# A nanobody against a histidine kinase dimerisation domain

A leucine at the end of a helix, just before a pair of loop glutamates, was the landmark of this site. It belonged to the target, a signal transduction histidine kinase dimerisation/phosphoacceptor domain-containing protein from a Gemmatimonadaceae bacterium. The binder was a 125-residue nanobody (VHH).

Target sequence: MDQSSNRAKLAEVRHTLNNPLTALLTEAQLLQLEELPDEQKQSVDRIVELCRRTIDAVKQLDNILLTE

Starting nanobody: QVQLVESGGGVVQPGRSLRLSCAASGSIFRIVAMGWYRQAPGKQRELVASIRVADGRTNYADSVKGRFTISRDNSKNTMYLQMNSLKPEDTAVYYCYALILVRDDGGGLESTGYWGQGTQVTVSS

Computed backbone of the complex, before any changes:
Amino acid sequence: MDQSSNRAKLAEVRHTLNNPLTALLTEAQLLQLEELPDEQKQSVDRIVELCRRTIDAVKQLDNILLTE
Amino acid sequence: QVQLVESGGGVVQPGRSLRLSCAASGSIFRIVAMGWYRQAPGKQRELVASIRVADGRTNYADSVKGRFTISRDNSKNTMYLQMNSLKPEDTAVYYCYALILVRDDGGGLESTGYWGQGTQVTVSS
Repeated sequence: MDQSSNRAKLAEVRHTLNNPLTALLTEAQLLQLEELPDEQKQSVDRIVELCRRTIDAVKQLDNILLTE
Repeated sequence: QVQLVESGGGVVQPGRSLRLSCAASGSIFRIVAMGWYRQAPGKQRELVASIRVADGRTNYADSVKGRFTISRDNSKNTMYLQMNSLKPEDTAVYYCYALILVRDDGGGLESTGYWGQGTQVTVSS
């Protein structure tokens, strides 16, 4: 098995995931700049938090794979 | 990294006008939106006005509609709030806010909100 080829593929998948996740985060953050009912505001805040956690998880996985 | 600096606050009589400015600087890939919040003593910080960079869409709190105008200089990373017909109820610390894309350590983009330090506006007879 070619591990350097697998690492390149993993880096490509990381970028493919993080680009739409960052766009999703940005769209949710734009909604936070709108007048929203409290229930919808709470939902948007949760979406922002979940996006941040997912992005961090993808970064953390990439770091683990690259170091060992 | 990224700094937001407000200016233009002061003490004015009711019915007068003030113009606030906010300049963004630092390692900025793209500004997505900017806005103004305010916080009066004993109250929560509230959105006053915002502007989206891509299409110029604005949003205003009901309490300031028709009196305040948010704008942006396209050639600069600077936003303005024109505050007309000021009332004692507008007395607060006004904060600049910007939603900004910056490059992270991995070469990607990070979407983050940034705040200024605030500028005092006092409307008093």

All structures were computed, and every effect on binding was a judgement drawn from a predicted interface, not a measurement. Residues are numbered sequentially along each chain, without an antibody numbering scheme.

In the starting model, the nanobody's Tyr37, Leu47 and Tyr97 surrounded the side chain of that landmark, Leu33, while Ser50 and Asn59 hydrogen-bonded to its backbone. The binder's Val32, Arg52 and Leu99 covered the target's Leu30, Ser111 lay against the same helix, and Arg57 paired with the target's Glu34. Each mutant was made from, and compared with, the best design so far, called the template. Every replacement was in the nanobody.

## Leu99 to Ala and Ser111 to Met

Modelling Leu99 to Ala with Ser111 to Met suggested far poorer binding. In the template, these CDR3 residues shared the target's Gln29: Leu99 rested against it and Leu30, while Ser111 hydrogen-bonded to it and Thr26. The mutant could not be placed reliably on the target. Alanine offers less hydrophobic surface and methionine lacks a hydroxyl, so either change could have been responsible.

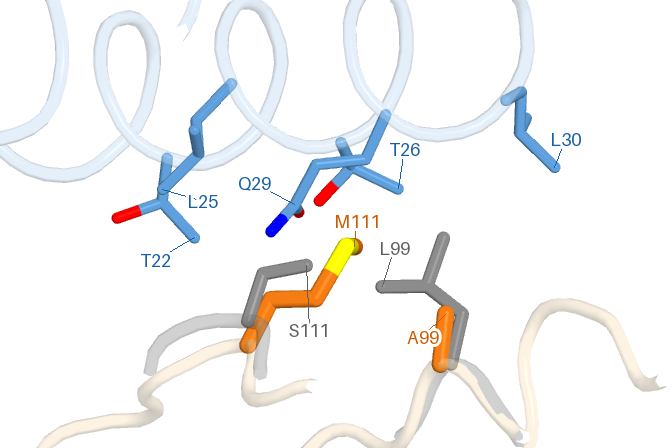
Ser111 to Met and Leu99 to Ala, laid onto the template's pose near the target's Leu25, Thr26, Gln29 and Leu30, with old side chains gray, new ones orange and target residues blue. These views use one predicted model apiece and draw its polar contacts as dashes; the description keeps to bonds found in a majority of the models.

## Tyr97 to Arg and Gly106 to Leu

For Tyr97 to Arg with Gly106 to Leu, the takeaway was a sharp deterioration in predicted binding. Tyr97 in CDR3 had lined the pocket for the target's Leu33, whereas Gly106, in the same loop, only grazed His15. No convincing complex emerged. A charge in place of an aromatic ring plausibly spoiled the pocket, although losing the flexible glycine may also have mattered.

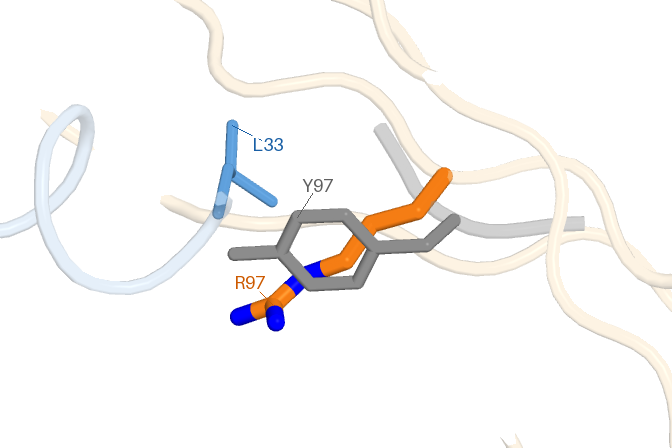
Tyr97 to Arg beside the target's Leu33.

## Asn59 to Thr and Ser111 to Ile

With Asn59 to Thr and Ser111 to Ile applied, binding was predicted to be reduced. The shorter threonine in CDR2 lost asparagine's hydrogen bond to the target's Leu33 backbone and merely brushed that region. Ile111 kept serine's contact with the target's Leu25 but none of its hydrogen bonds, and the binder's Val32 lost touch with Thr26. Both replacements gave up polar anchors, so their costs could not be separated.

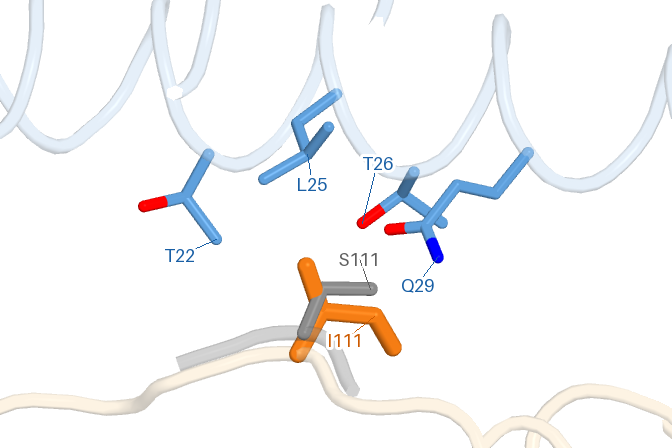
Ser111 to Ile among the target's Thr22, Leu25, Thr26 and Gln29.

## Leu109 to Arg and Ser111 to Asp

Computed binding strength for Leu109 to Arg with Ser111 to Asp seemed lower than the template's. Leu109 in CDR3 had only skimmed the target's Thr22. Arg109 formed a salt bridge with the target's Asp56, but in a shifted pose where Asp111 had no lasting contact.

The binder's Val32 left Thr26 and Leu30, and its Asp62 came close to the like-charged Glu35. Leu99 and Val102 gained contacts with the target's Leu33 and Thr22, respectively, yet these and the salt bridge apparently did not repay the losses.

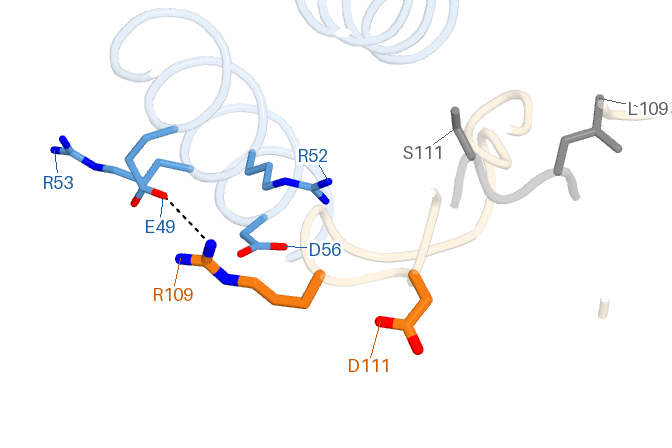
Ser111 to Asp and Leu109 to Arg, with the old binder laid onto the new pose and the target's Glu49, Arg52, Arg53 and Asp56 drawn.

## Gly106 to Asn and Ser111 to Gln

For Gly106 to Asn with Ser111 to Gln, the expected binding was much weaker than the template's. Gly106 had little contact to lose, while Ser111 had been hydrogen-bonded to the target's Thr26 and Gln29. The mutant's position on the target was left uncertain. Glutamine is polar too, but it may have been too long for serine's place, or the loop may have needed its glycine.

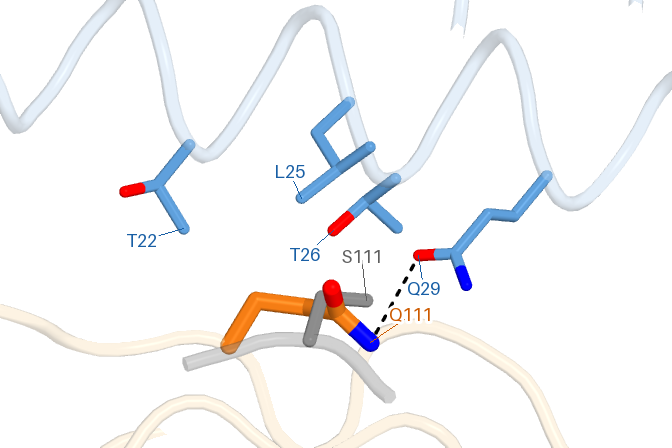
Ser111 to Gln near the target's Thr22, Leu25, Thr26 and Gln29.

## Tyr97 to Arg and Leu109 to Val

Predictions for Tyr97 to Arg with Leu109 to Val pointed to far poorer binding. The mutant gave up the aromatic ring beside the target's Leu33, shortened a residue that scarcely reached Thr22, and had no dependable binding arrangement. Arg97 had now fared badly with different partners, which made it the likelier cause, though it was never tested alone.

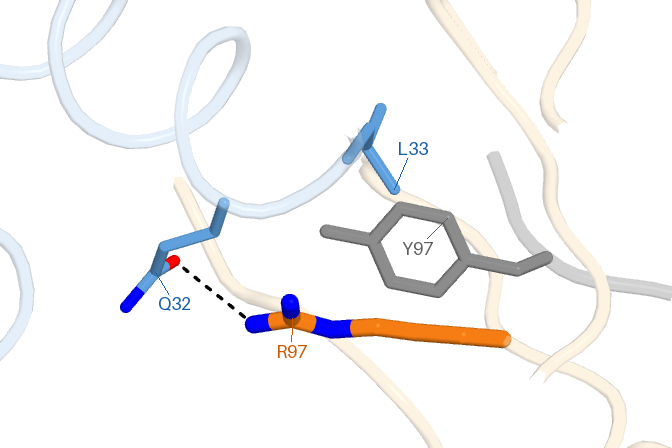
Tyr97 to Arg next to the target's Gln32 and Leu33.

## Arg52 to Gly

The verdict on Arg52 to Gly was that predicted binding deteriorated. This CDR2 arginine had lain against the target's Leu30, a reminder that a long charged side chain also supplies packing surface. Glycine made no persistent contact, and the salt bridge from the binder's Arg57 to Glu34 disappeared as well. Arg52 therefore seemed both to cover the helix and to steady its own loop.

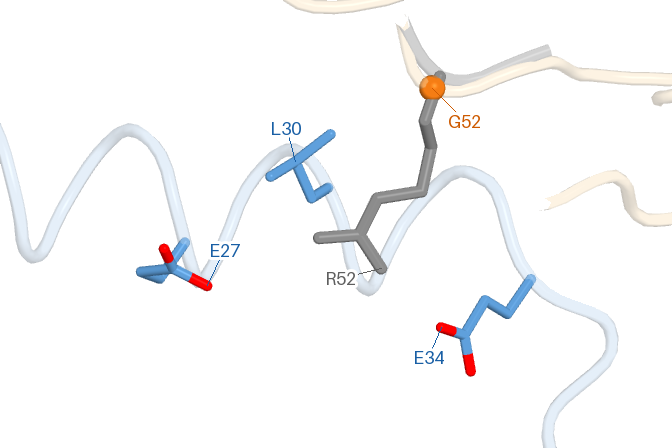
Arg52 to Gly near the target's Glu27, Leu30 and Glu34.

## Ser50 to Met

With Ser50 to Met applied, modelled binding was greatly reduced. Ser50 in CDR2 had hydrogen-bonded to the backbone of the target's Leu33, and the mutant could not be docked with confidence. As a lone replacement, this tied the loss to position 50. Methionine probably removed the hydrogen bond and crowded the space that the target's leucine needed.

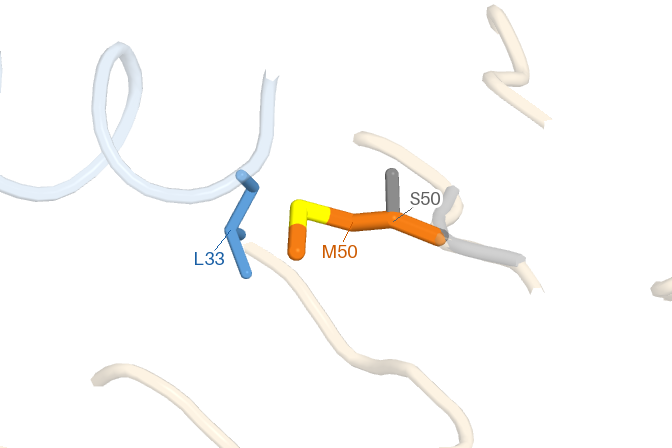
Ser50 to Met, laid onto the template's pose beside the target's Leu33.

## Ala33 to Val and Leu109 to Phe

Predicted binding strength for Ala33 to Val with Leu109 to Phe was far below the template's. The binder's Ala33 in CDR1 had lightly touched the target's Leu30 and Leu33, and Leu109 was similarly marginal at Thr22. The mutant yielded no trustworthy complex. Such faint contacts did not explain the loss, although both replacements added bulk where there may have been little room.

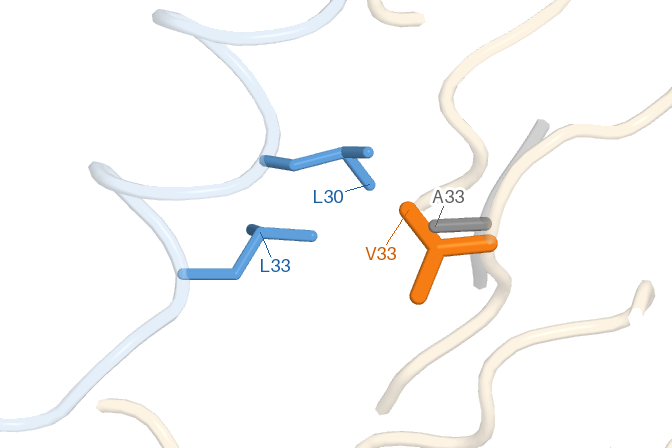
The binder's Ala33 to Val beside the target's Leu30 and Leu33.

## Arg57 to Tyr and Asp104 to Leu

Arg57 to Tyr with Asp104 to Leu was expected to bind more weakly than the template. In CDR2, tyrosine traded the salt bridge with the target's Glu34 for a glancing contact. In CDR3, Asp104 had just reached the target's Lys59, and leucine found no regular partner. Each replacement removed a charge complementary to the nearby target surface, a possible reason for the decline.

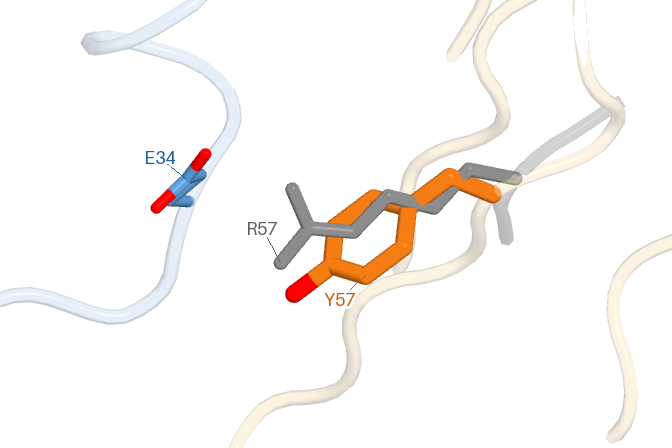
Arg57 to Tyr beside the target's Glu34.

## Gly108 to Asp

Modelling Gly108 to Asp suggested better binding. The CDR3 glycine had made no consistent contact, whereas aspartate formed a salt bridge with the target's Arg14, hydrogen-bonded to His15 and rested against Asn18. A short acidic side chain apparently suited this basic, polar stretch at the far end of the helix from Leu33. The mutant became the template, carrying Asp108 forward.

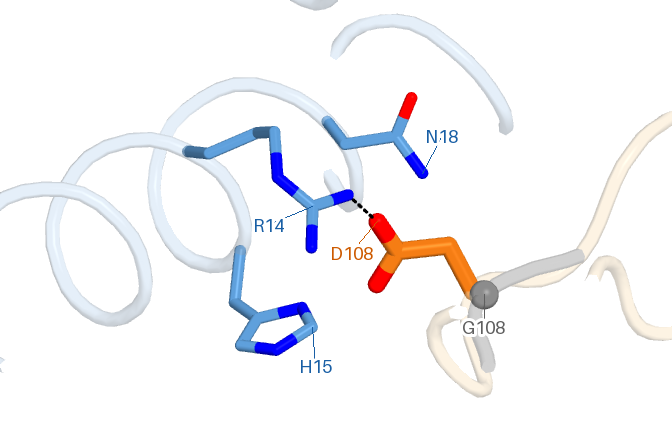
Gly108 to Asp with the target's Arg14, His15 and Asn18.

## Val32 to Ile and Ser50 to Val

For Val32 to Ile with Ser50 to Val, the upshot was a steep fall in predicted binding. In the new template, Val32 in CDR1 sat against the target's Thr26 and Leu30, and Ser50 both touched Leu33 and hydrogen-bonded to its backbone. The mutant had no credible placement. Valine, like methionine earlier, lacked serine's hydroxyl, but the extra bulk of Ile32 could also have contributed.

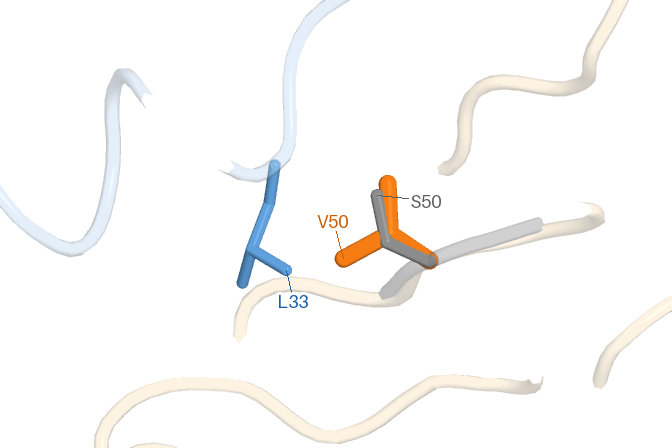
Ser50 to Val, laid onto the template's pose next to the target's Leu33.

## Ser50 to Val and Ser111 to Asp

With Ser50 to Val and Ser111 to Asp applied, computed binding was severely reduced. The serines had hydrogen-bonded to the target's Leu33 backbone and to Thr26 and Gln29, respectively. Without them the model could not settle on a complex, even with Asp108 present. Neither a nonpolar branch nor a carboxylate can donate a hydrogen bond as a hydroxyl does, which may explain the result.

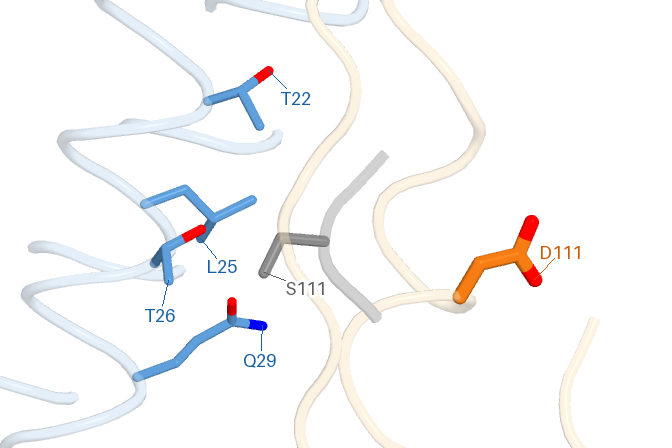
Ser111 to Asp, laid onto the template's pose near the target's Thr22, Leu25, Thr26 and Gln29.

## Leu99 to Gly

Modelled binding strength for Leu99 to Gly appeared much lower than the template's. Leucine had covered the target's Gln29 and Leu30, and removing its side chain was enough to leave the binding mode unresolved. This agreed with the earlier mutant containing Ala99 and suggested that the position needed hydrophobic bulk, though glycine may also have loosened the backbone.

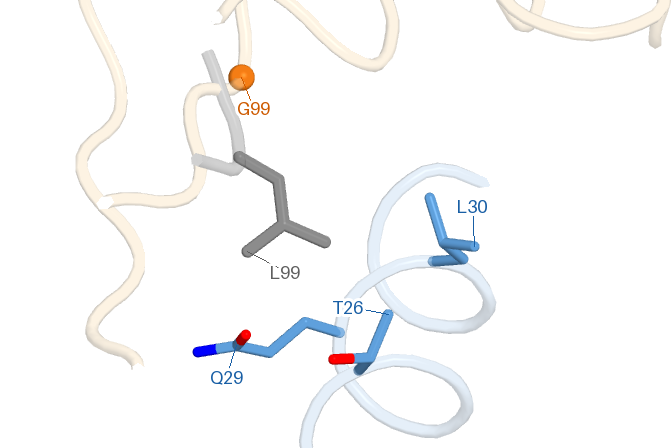
Leu99 to Gly near the target's Thr26, Gln29 and Leu30.

## Val32 to Tyr

For Val32 to Tyr, the prediction was far weaker binding than the template's. Tyrosine kept valine's contact with the target's Thr26 but lost Leu30. Elsewhere, the binder's Arg52 left Leu30, Asp108 left Asn18, and Leu109 lost a backbone hydrogen bond that the template made to Thr22. Such scattered losses suggested that the ring was too large to let the nanobody sit closely against the helix.

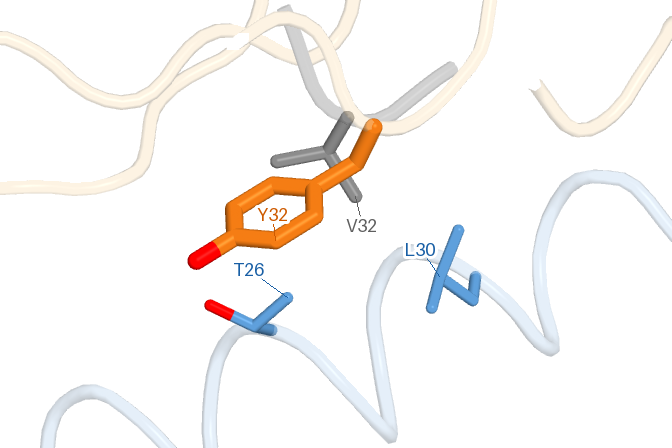
Val32 to Tyr against the target's Thr26 and Leu30.

## Ile31 to Leu and Thr112 to Ile

Predictions for Ile31 to Leu with Thr112 to Ile indicated better binding. Position 31 in CDR1 had no stable target contact before or after, and Ile112 in CDR3 only brushed the target's Gln29, where threonine had made no regular contact. The neighbouring Ser111 gained packing against Thr26, while Asp108 lost its packing against Asn18.

These small changes did not clearly explain the gain, and neither replacement could be credited alone. Both were carried forward in the new template.

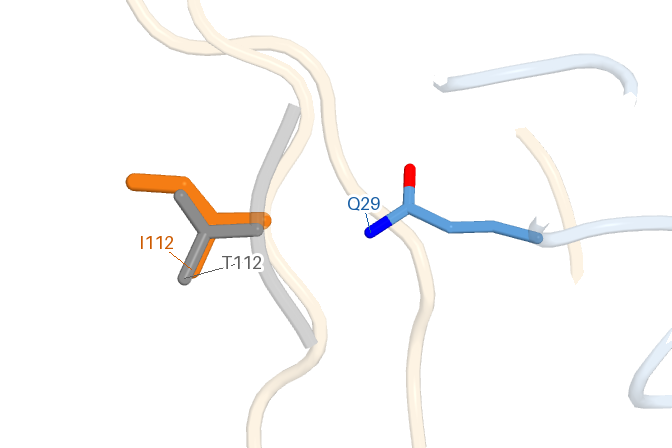
Thr112 to Ile near the target's Gln29.

## Arg57 to Pro and Leu109 to Tyr

The result for Arg57 to Pro with Leu109 to Tyr was a decline in predicted binding. By this stage Arg57 only grazed the target's Glu34, and proline lost even that. Tyr109 preserved the backbone hydrogen bond to Thr22, but the binder's Val32 lost Thr26 and Asp104 lost the salt bridge it had acquired with Lys59. The damage looked indirect, perhaps from proline constraining CDR2 or tyrosine displacing CDR3.

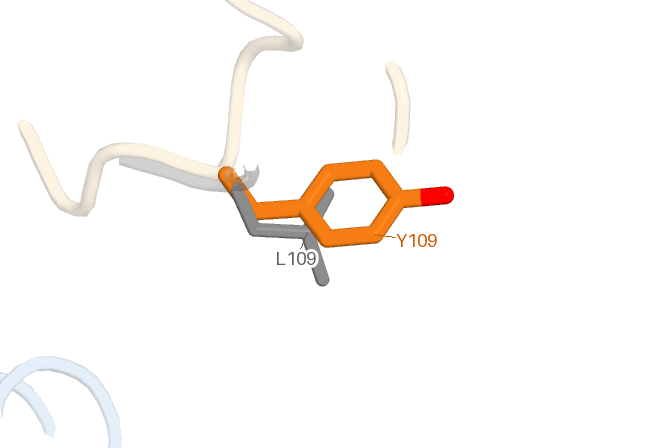
Leu109 to Tyr, with no target residue close enough to be drawn.

## The best design

The best design combined Gly108 to Asp, Ile31 to Leu and Thr112 to Ile. It was predicted to bind better than the starting nanobody, with moderate confidence in the modelled interface.

Final sequence: QVQLVESGGGVVQPGRSLRLSCAASGSIFRLVAMGWYRQAPGKQRELVASIRVADGRTNYADSVKGRFTISRDNSKNTMYLQMNSLKPEDTAVYYCYALILVRDDGGDLESIGYWGQGTQVTVSS

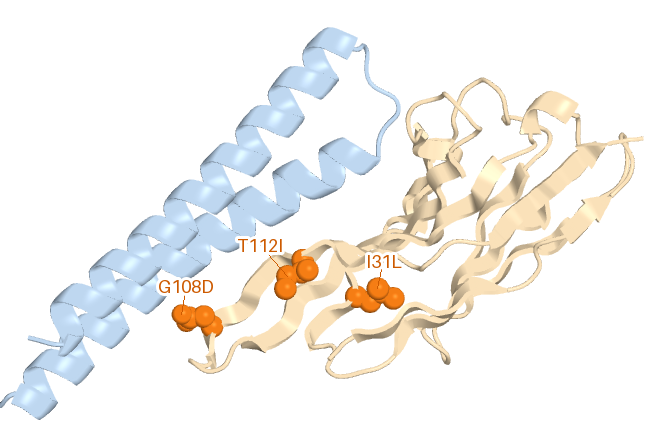
The whole final complex, with the target pale blue, the binder pale orange and the side chains that differ from the start as orange spheres.

## What this target wanted from a binder

The predictions favored a close-fitting pocket for the target's Leu33, with the binder's Tyr37, Leu47 and Tyr97 as walls and a small hydroxyl at position 50 to reach the target backbone. Tyr37 and Leu47 were never varied. Around the target's Leu30, they favored a compact hydrophobic residue at binder position 32, leucine-sized bulk at 99 and a long side chain at 52, where arginine also paired with Glu34 in the final model. Ser111 suited the target's Thr26 and Gln29. Every mutant that replaced it was predicted to bind worse, though each carried a second change.

At the edge of the site, the models favored complementary charge. Asp108, facing the target's Arg14 and His15, gave the only gain traceable to a single replacement, and the binder's Asp104 and Glu110 both paired with the target's Lys59 in the final complex.

The predictions argued against enlarging positions 32 and 50, removing the side chains at 52 and 99 and, less directly, putting a charge at 97 or giving up the hydroxyl at 111. Both improvements came from positions that had no steady target contact, and left the core side chains unchanged.